Interviewer: The target is a GIY-YIG domain-containing protein from the Patescibacteria group: MPRILTWSSLQLLESSIIDNLPQEAGVYRLSYKSADGPYYVFYVGQADNIRERLTQHLNGINTNPCVTTYIKNLKCYFVYTLIAESNLRKDIERTNYDHFKPKCNVQMPAGNFIDINYN

The starting binder is a nanobody: QVQLVESGGGLVQAGGSLRLSCAASGRTYGVFTMGWFRQAPGKERDIVAAINLILGTTYYADSVKGRFTISRDNAKNTVYLQMNSLKPEDTAVYYCNASFDFGFSFSGSDSWGQGTQVTVSS

Backbone model:
Amino acid sequence: MPRILTWSSLQLLESSIIDNLPQEAGVYRLSYKSADGPYYVFYVGQADNIRERLTQHLNGINTNPCVTTYIKNLKCYFVYTLIAESNLRKDIERTNYDHFKPKCNVQMPAGNFIDINYN
Amino acid sequence: QVQLVESGGGLVQAGGSLRLSCAASGRTYGVFTMGWFRQAPGKERDIVAAINLILGTTYYADSVKGRFTISRDNAKNTVYLQMNSLKPEDTAVYYCNASFDFGFSFSGSDSWGQGTQVTVSS
């Protein structure tokens, strides 16, 4: 049976929304909405402080050029789940990477596959 | 880092058609746009058509609008240029280019293919 995670609703990647996020550890996904289709995940990550990390992405700080290009040119969104334990965050990050195959994750995350829900 | 291989050129009668292909391999994660350029003898290399690989939006030079169609197959990392109603003035070496820019400037692009000759006889 999959590990049941509490994923947030889909949220617009903008400062007014990010500023209201908890300053807690978690795992997140960045996505965009195509003109003719659904939302596509282009980056997956984890952080000790999801508010700080998403603010960095929005402002192009410590963010790879691929992610910056999506954020500058497209309306982008995110989901997150709060996960205090570091090894579990790494496992969820790796599992998101394997599942979504996001364009902007240049390196494979270190964690192990675990069976999770995605929504 | 990105390798581009063009194919599909050749000799064709005026009014005829050709389909060019450009297959991309290697470090494609930073490539957002691809385009076709052409260079006739004694002339500069000019943009012909371009496509955004994420959105599917396209650009065409005025000289080819309505005759040429650029398309993509993301599963094969390949773009195509369908060239119809060819004219002798379309004769050139056609080059594929890949860019990290989201738009069609190609000012920062770093990858060119080897080129493929298109010759249109009258």

How does it sit?

Designer: Every structure and binding outcome here is a computed prediction, not a measurement. Numbering is sequential along each chain, rather than by an antibody scheme.

The binder's F32 in CDR1 and F102 in CDR3 rest against a helical patch around target T69. In CDR2, I54 and L55 meet neighbouring residues, including target Y70 and L74. The backbone of binder T28, Y29 and V31 hydrogen-bonds to K103 in a target loop.

Interviewer: Take Y29N+S105K. Besides that backbone bond, Y29 lies against target V106, while S105 has no steady contact. What would you anticipate for binding?

Designer: A predicted improvement, so this becomes the running best. N29 only grazes target C66, K103 and V106, and binder K105 finds no steady partner. The aromatic ring seems dispensable, but the contacts don't explain the gain or show which mutation supplies it.

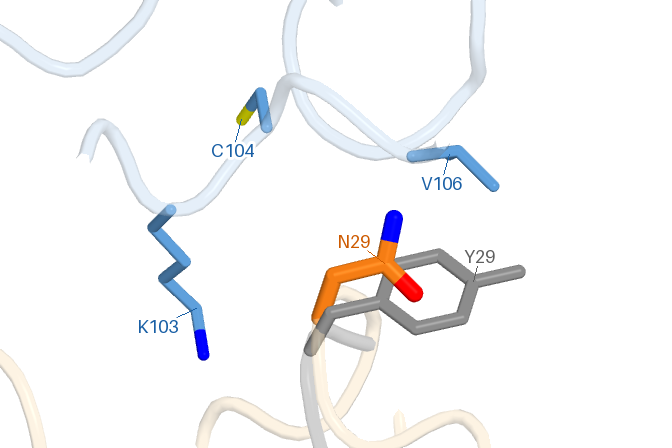
Y29N beside target K103, C104 and V106, with the old side chain gray, the new one orange and target residues blue. Only one of the repeated predictions is pictured each time, with dashes for its possible hydrogen bonds; the description keeps to bonds found in a majority of the models.

Interviewer: N29D+F32W changes that lightly touching asparagine and the phenylalanine nestled against target C66, T69, Y70 and K103. Does it compromise recognition?

Designer: Yes, predicted recognition suffers badly, and the variant has no reliable placement. Tryptophan may be too bulky, or the new negative charge may be unwelcome.

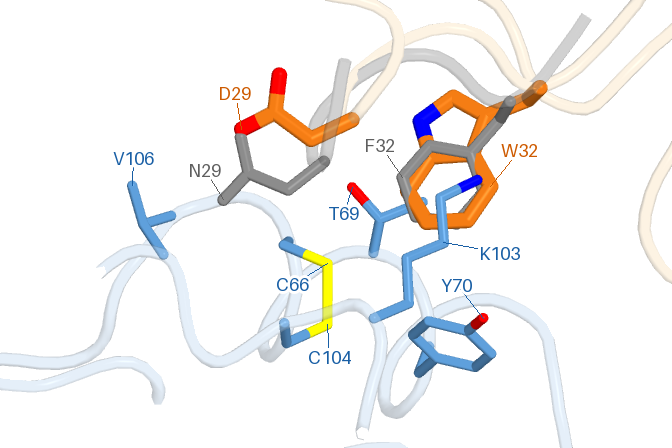
N29D+F32W with target C66, T69, Y70, K103, C104 and V106.

Interviewer: F102T replaces the ring lying against target T69, N73 and L74. Is that a gain, a loss or neutral?

Designer: A large predicted loss, leaving no convincing binding arrangement. This mutation comes alone, so the effect belongs to position 102. Small, polar threonine probably cannot cover the surface that phenylalanine does.

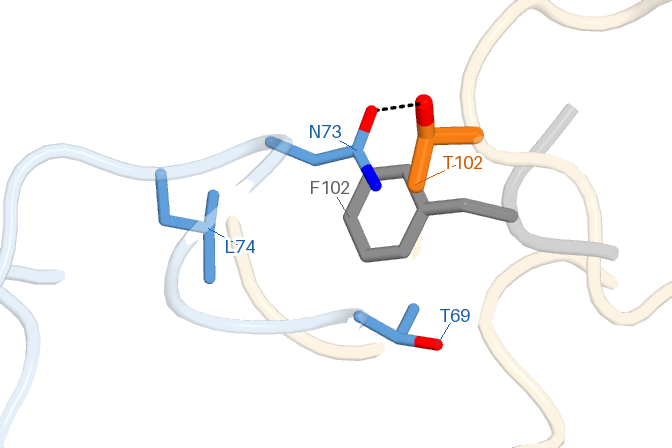
F102T with target T69, N73 and L74.

Interviewer: In T28I+F32L, the threonine currently just brushes target K103, while the phenylalanine sits between that lysine and the helix. True or false: binding strengthens.

Designer: False; it is predicted to be far weaker, and the binder's position becomes uncertain. Leucine is hydrophobic but lacks the flat aromatic face that may suit this site, though T28I could also contribute.

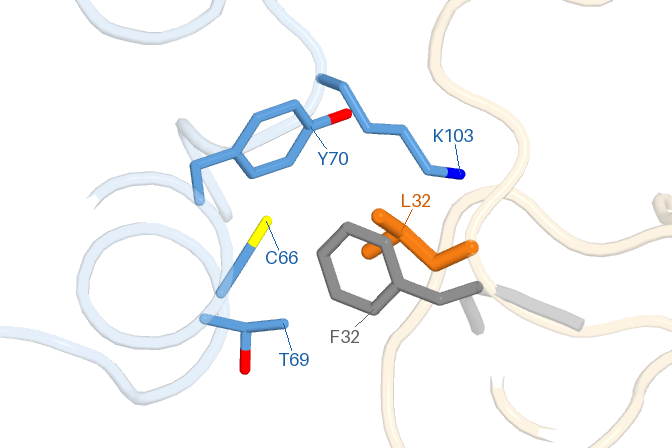
F32L with target C66, T69, Y70 and K103.

Interviewer: What would you expect from G103K, at a binder CDR3 glycine with no steady target contact?

Designer: Better predicted binding, and it joins Y29N+S105K in the running best. The binder's new lysine lightly touches target N73. Replacing flexible glycine might steady the loop beside F102, but so faint a contact doesn't establish the reason.

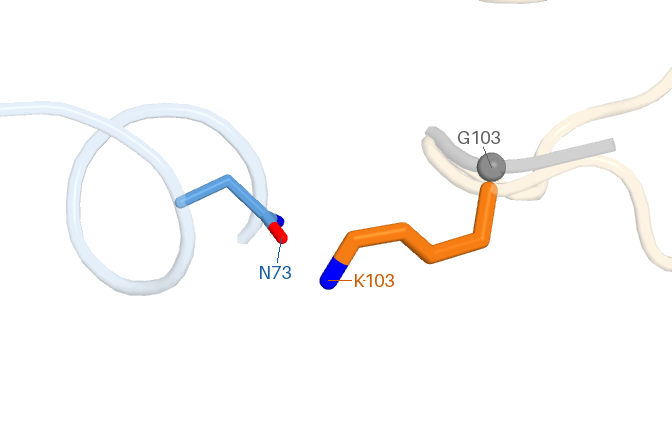
Binder G103K with target N73.

Interviewer: I54N+L55I alters CDR2, where I54 presses against target Y32, Y70 and K103, and L55 against target L74. Is recognition compromised?

Designer: Yes, severely in the prediction, and the binder sits differently. N54 hydrogen-bonds to the backbone of target K33 and K75 and touches L74, while I55 meets target N73 and L74. The new bonds apparently fail to make up for the original hydrophobic fit.

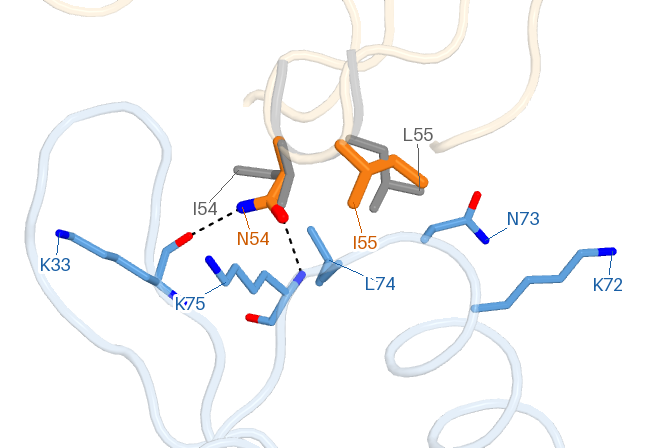
I54N+L55I, with the old binder overlaid, beside target K33, K72, N73, L74 and K75.

Interviewer: I54R+F102E puts charges where isoleucine meets target Y32, Y70 and K103, and phenylalanine meets target T69, N73 and L74. Gain, loss or neutral?

Designer: A large computed loss, with no dependable placement. Burying a charge means stripping away its water, a plausible penalty at either position.

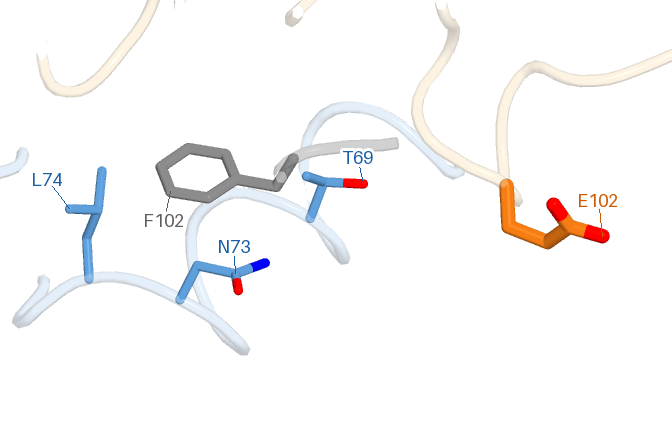
F102E overlaid on the earlier pose, with target T69, N73 and L74.

Interviewer: F32Q changes only the ring touching target C66, T69, Y70 and K103. True or false: it strengthens binding.

Designer: False; modelled binding is much weaker, and no clear pose emerges. This isolates the importance of F32. A flexible, polar amide probably cannot replace a ring packed against tyrosine and the hydrocarbon stretch of lysine.

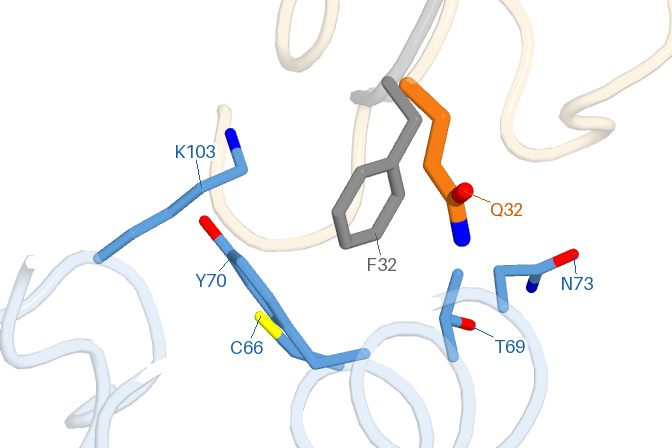
F32Q overlaid on the earlier pose, with target C66, T69, Y70, N73 and K103.

Interviewer: V31I+F102I keeps both positions hydrophobic. V31 bonds through its backbone to target K103, and F102 covers target T69, N73 and L74. What do you anticipate?

Designer: A steep predicted decline, without a trustworthy arrangement. Branched isoleucine may be the wrong shape at 102, suggesting that hydrophobicity alone is insufficient. The added bulk at 31 could matter too.

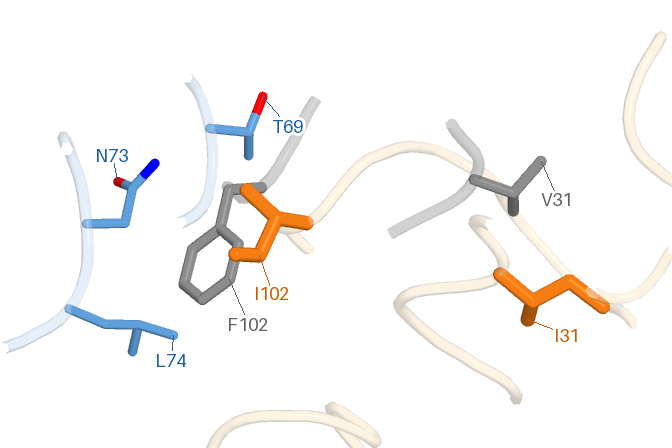
V31I+F102I with target T69, N73 and L74.

Interviewer: Consider T28P+I54S. In the running best, T28 has a backbone bond to target K103, and I54 contacts target Y32, Y70 and K103. Does recognition suffer?

Designer: Yes, it is predicted to suffer greatly, and the pose changes. P28 has no steady contact, while S54 bonds to the backbone of target K33 and K75 and touches L74. That echoes N54, hinting that a polar residue here favors another arrangement. Proline also restricts the backbone and removes its amide hydrogen, so either mutation may hurt.

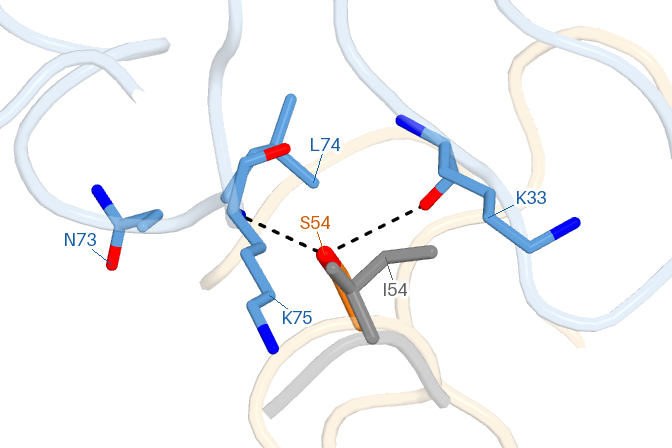
I54S, with the old binder overlaid, beside target K33, N73, L74 and K75.

Interviewer: G30D+I54V changes a glycine without steady contacts and that same isoleucine against the target's tyrosines and lysine. How would you label it?

Designer: A predicted gain, and both mutations enter the running best. V54 keeps the contacts with target Y32, Y70 and K103, while D30 grazes target P65 and C66. Valine seems to preserve the hydrophobic fit with less bulk, but neither mutation can be credited separately.

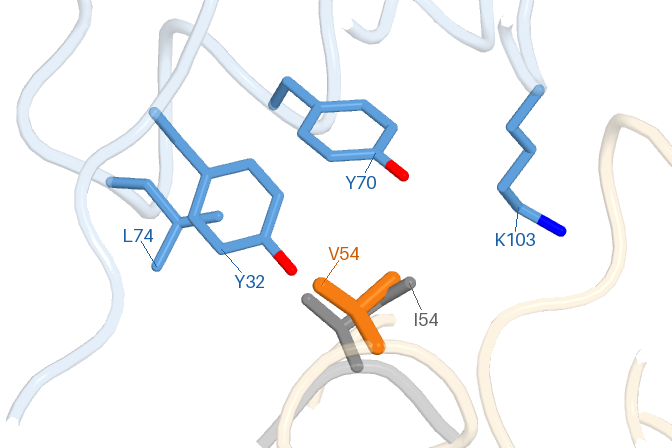
I54V with target Y32, Y70, L74 and K103.

Interviewer: F32L+F102Y changes both rings flanking target T69, one reaching Y70 and the other L74. True or false: binding improves.

Designer: False; it is expected to weaken sharply, and the binder cannot be placed with confidence. Leucine removes a ring, while tyrosine adds a hydroxyl that may be awkward to bury. F32L also appears in an earlier poor variant, so this says little about F102Y alone.

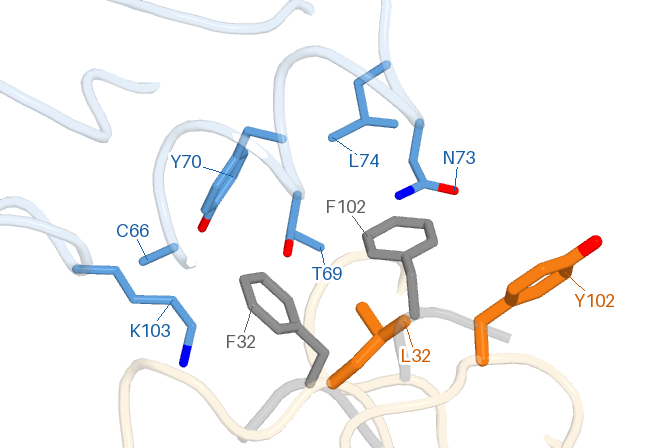
F32L+F102Y overlaid on the earlier pose, with target C66, T69, Y70, N73, L74 and K103.

Interviewer: What would you expect of D30V+F32Y? D30 skims target P65 and C66, and F32 contacts target C66, T69, Y70 and K103.

Designer: A large decline in predicted binding. V30 brushes target C66, and the binder's new tyrosine keeps target T69 and Y70 but loses C66 and K103. Binder N29 also loses the hydrogen bonds it makes with target K103 in the running best. The extra hydroxyl may displace CDR1, although valine could also reshape the loop.

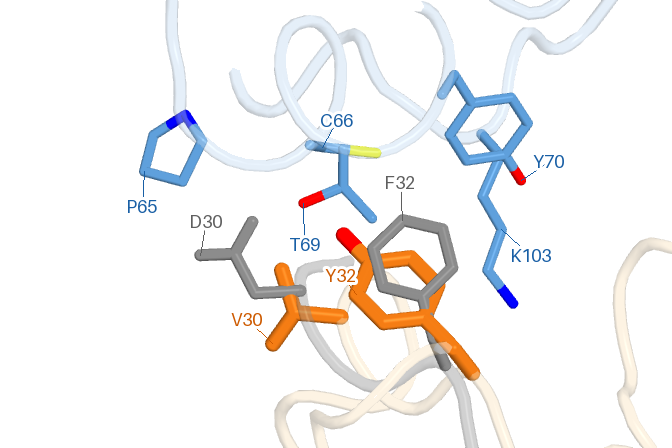
D30V+F32Y with target P65, C66, T69, Y70 and K103.

Interviewer: N29V+F102A replaces the asparagine that bonds with target K103 and touches V106, plus the ring over target T69, N73 and L74. Does it compromise recognition?

Designer: Yes, computed recognition is far poorer, with no credible pose. Valine's side chain cannot hydrogen-bond, and alanine leaves most of the ring's space empty. Either could account for it.

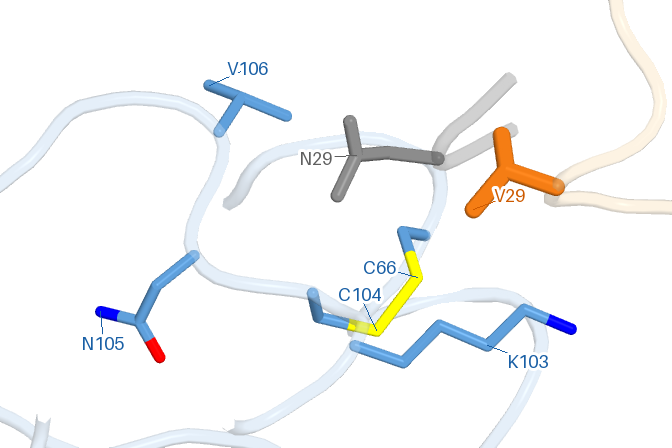
N29V with target C66, K103, C104, N105 and V106.

Interviewer: F32S+F102M swaps the two rings on the target helix for a small polar side chain and a flexible hydrophobic one. Gain, loss or neutral?

Designer: A heavy predicted loss, and the placement is unresolved. Serine probably leaves a gap beside target Y70, and methionine may not reproduce a rigid ring's fit, but their effects can't be separated.

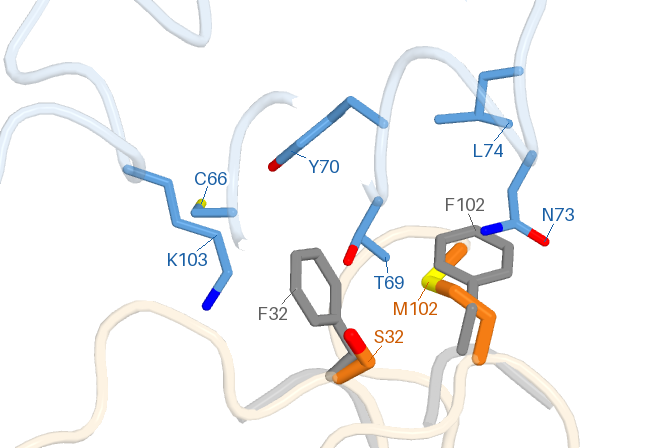
F32S+F102M overlaid on the earlier pose, with target C66, T69, Y70, N73, L74 and K103.

Interviewer: D30E+F32W enlarges the aspartate grazing target P65 and C66 and the ring against target C66, T69, Y70 and K103. True or false: binding strengthens.

Designer: False; predicted binding is far weaker. W32 keeps the same partners and E30 brushes target K103, but binder N29 loses its bond to that lysine's backbone. The added bulk may nudge CDR1 out of line, so touching the same residues need not mean fitting as well.

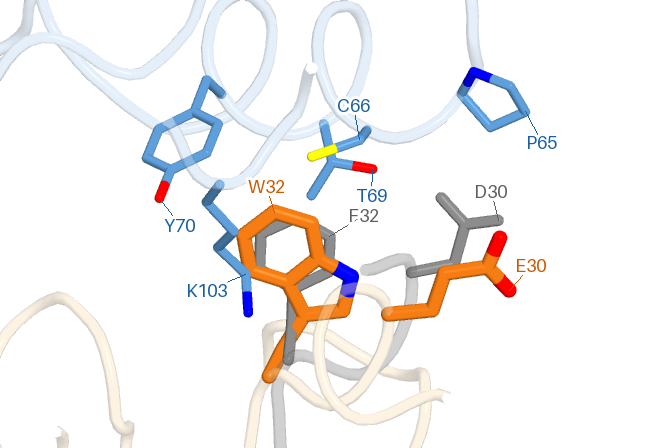
D30E+F32W with target P65, C66, T69, Y70 and K103.

Interviewer: Which design comes out best overall?

Designer: The one carrying Y29N+G30D+I54V+G103K+S105K, with a confidently modelled interface and far better predicted binding than the start: QVQLVESGGGLVQAGGSLRLSCAASGRTNDVFTMGWFRQAPGKERDIVAAINLVLGTTYYADSVKGRFTISRDNAKNTVYLQMNSLKPEDTAVYYCNASFDFKFKFSGSDSWGQGTQVTVSS

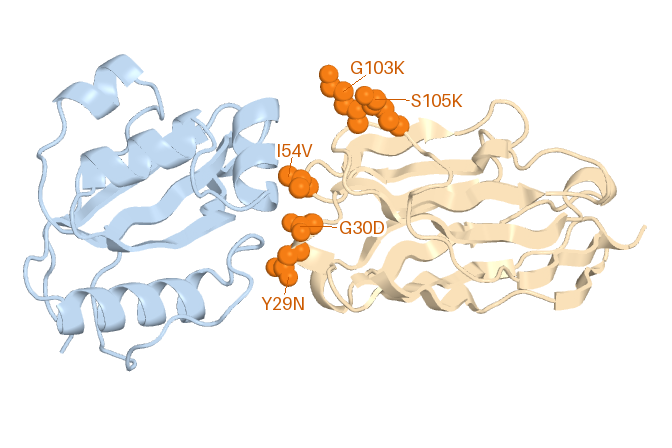
The whole final complex, with the target pale blue, the binder pale orange and side chains that differ from the start as orange spheres.

Interviewer: What does this target want from a binder?

Designer: The predictions favor phenylalanine at binder positions 32 and 102, the first against target C66, T69, Y70 and K103, the second against T69, N73 and L74. Every variant replacing either fares far worse, although only F32Q and F102T isolate the effect.

Beside them, the predictions favor aliphatic side chains in CDR2: valine or isoleucine at 54 against target Y32, Y70 and K103, with L55 against target L74. CDR1 holds target K103 through hydrogen bonds from N29 and the backbone of V31, with N29 also resting on target V106.

Charges appear acceptable where contact is light or absent, as at binder D30, K103 and K105. What the predictions discourage is polar or charged residues at 54, changes to the size or shape of either phenylalanine, and mutations that disturb CDR1's bonds to the target loop.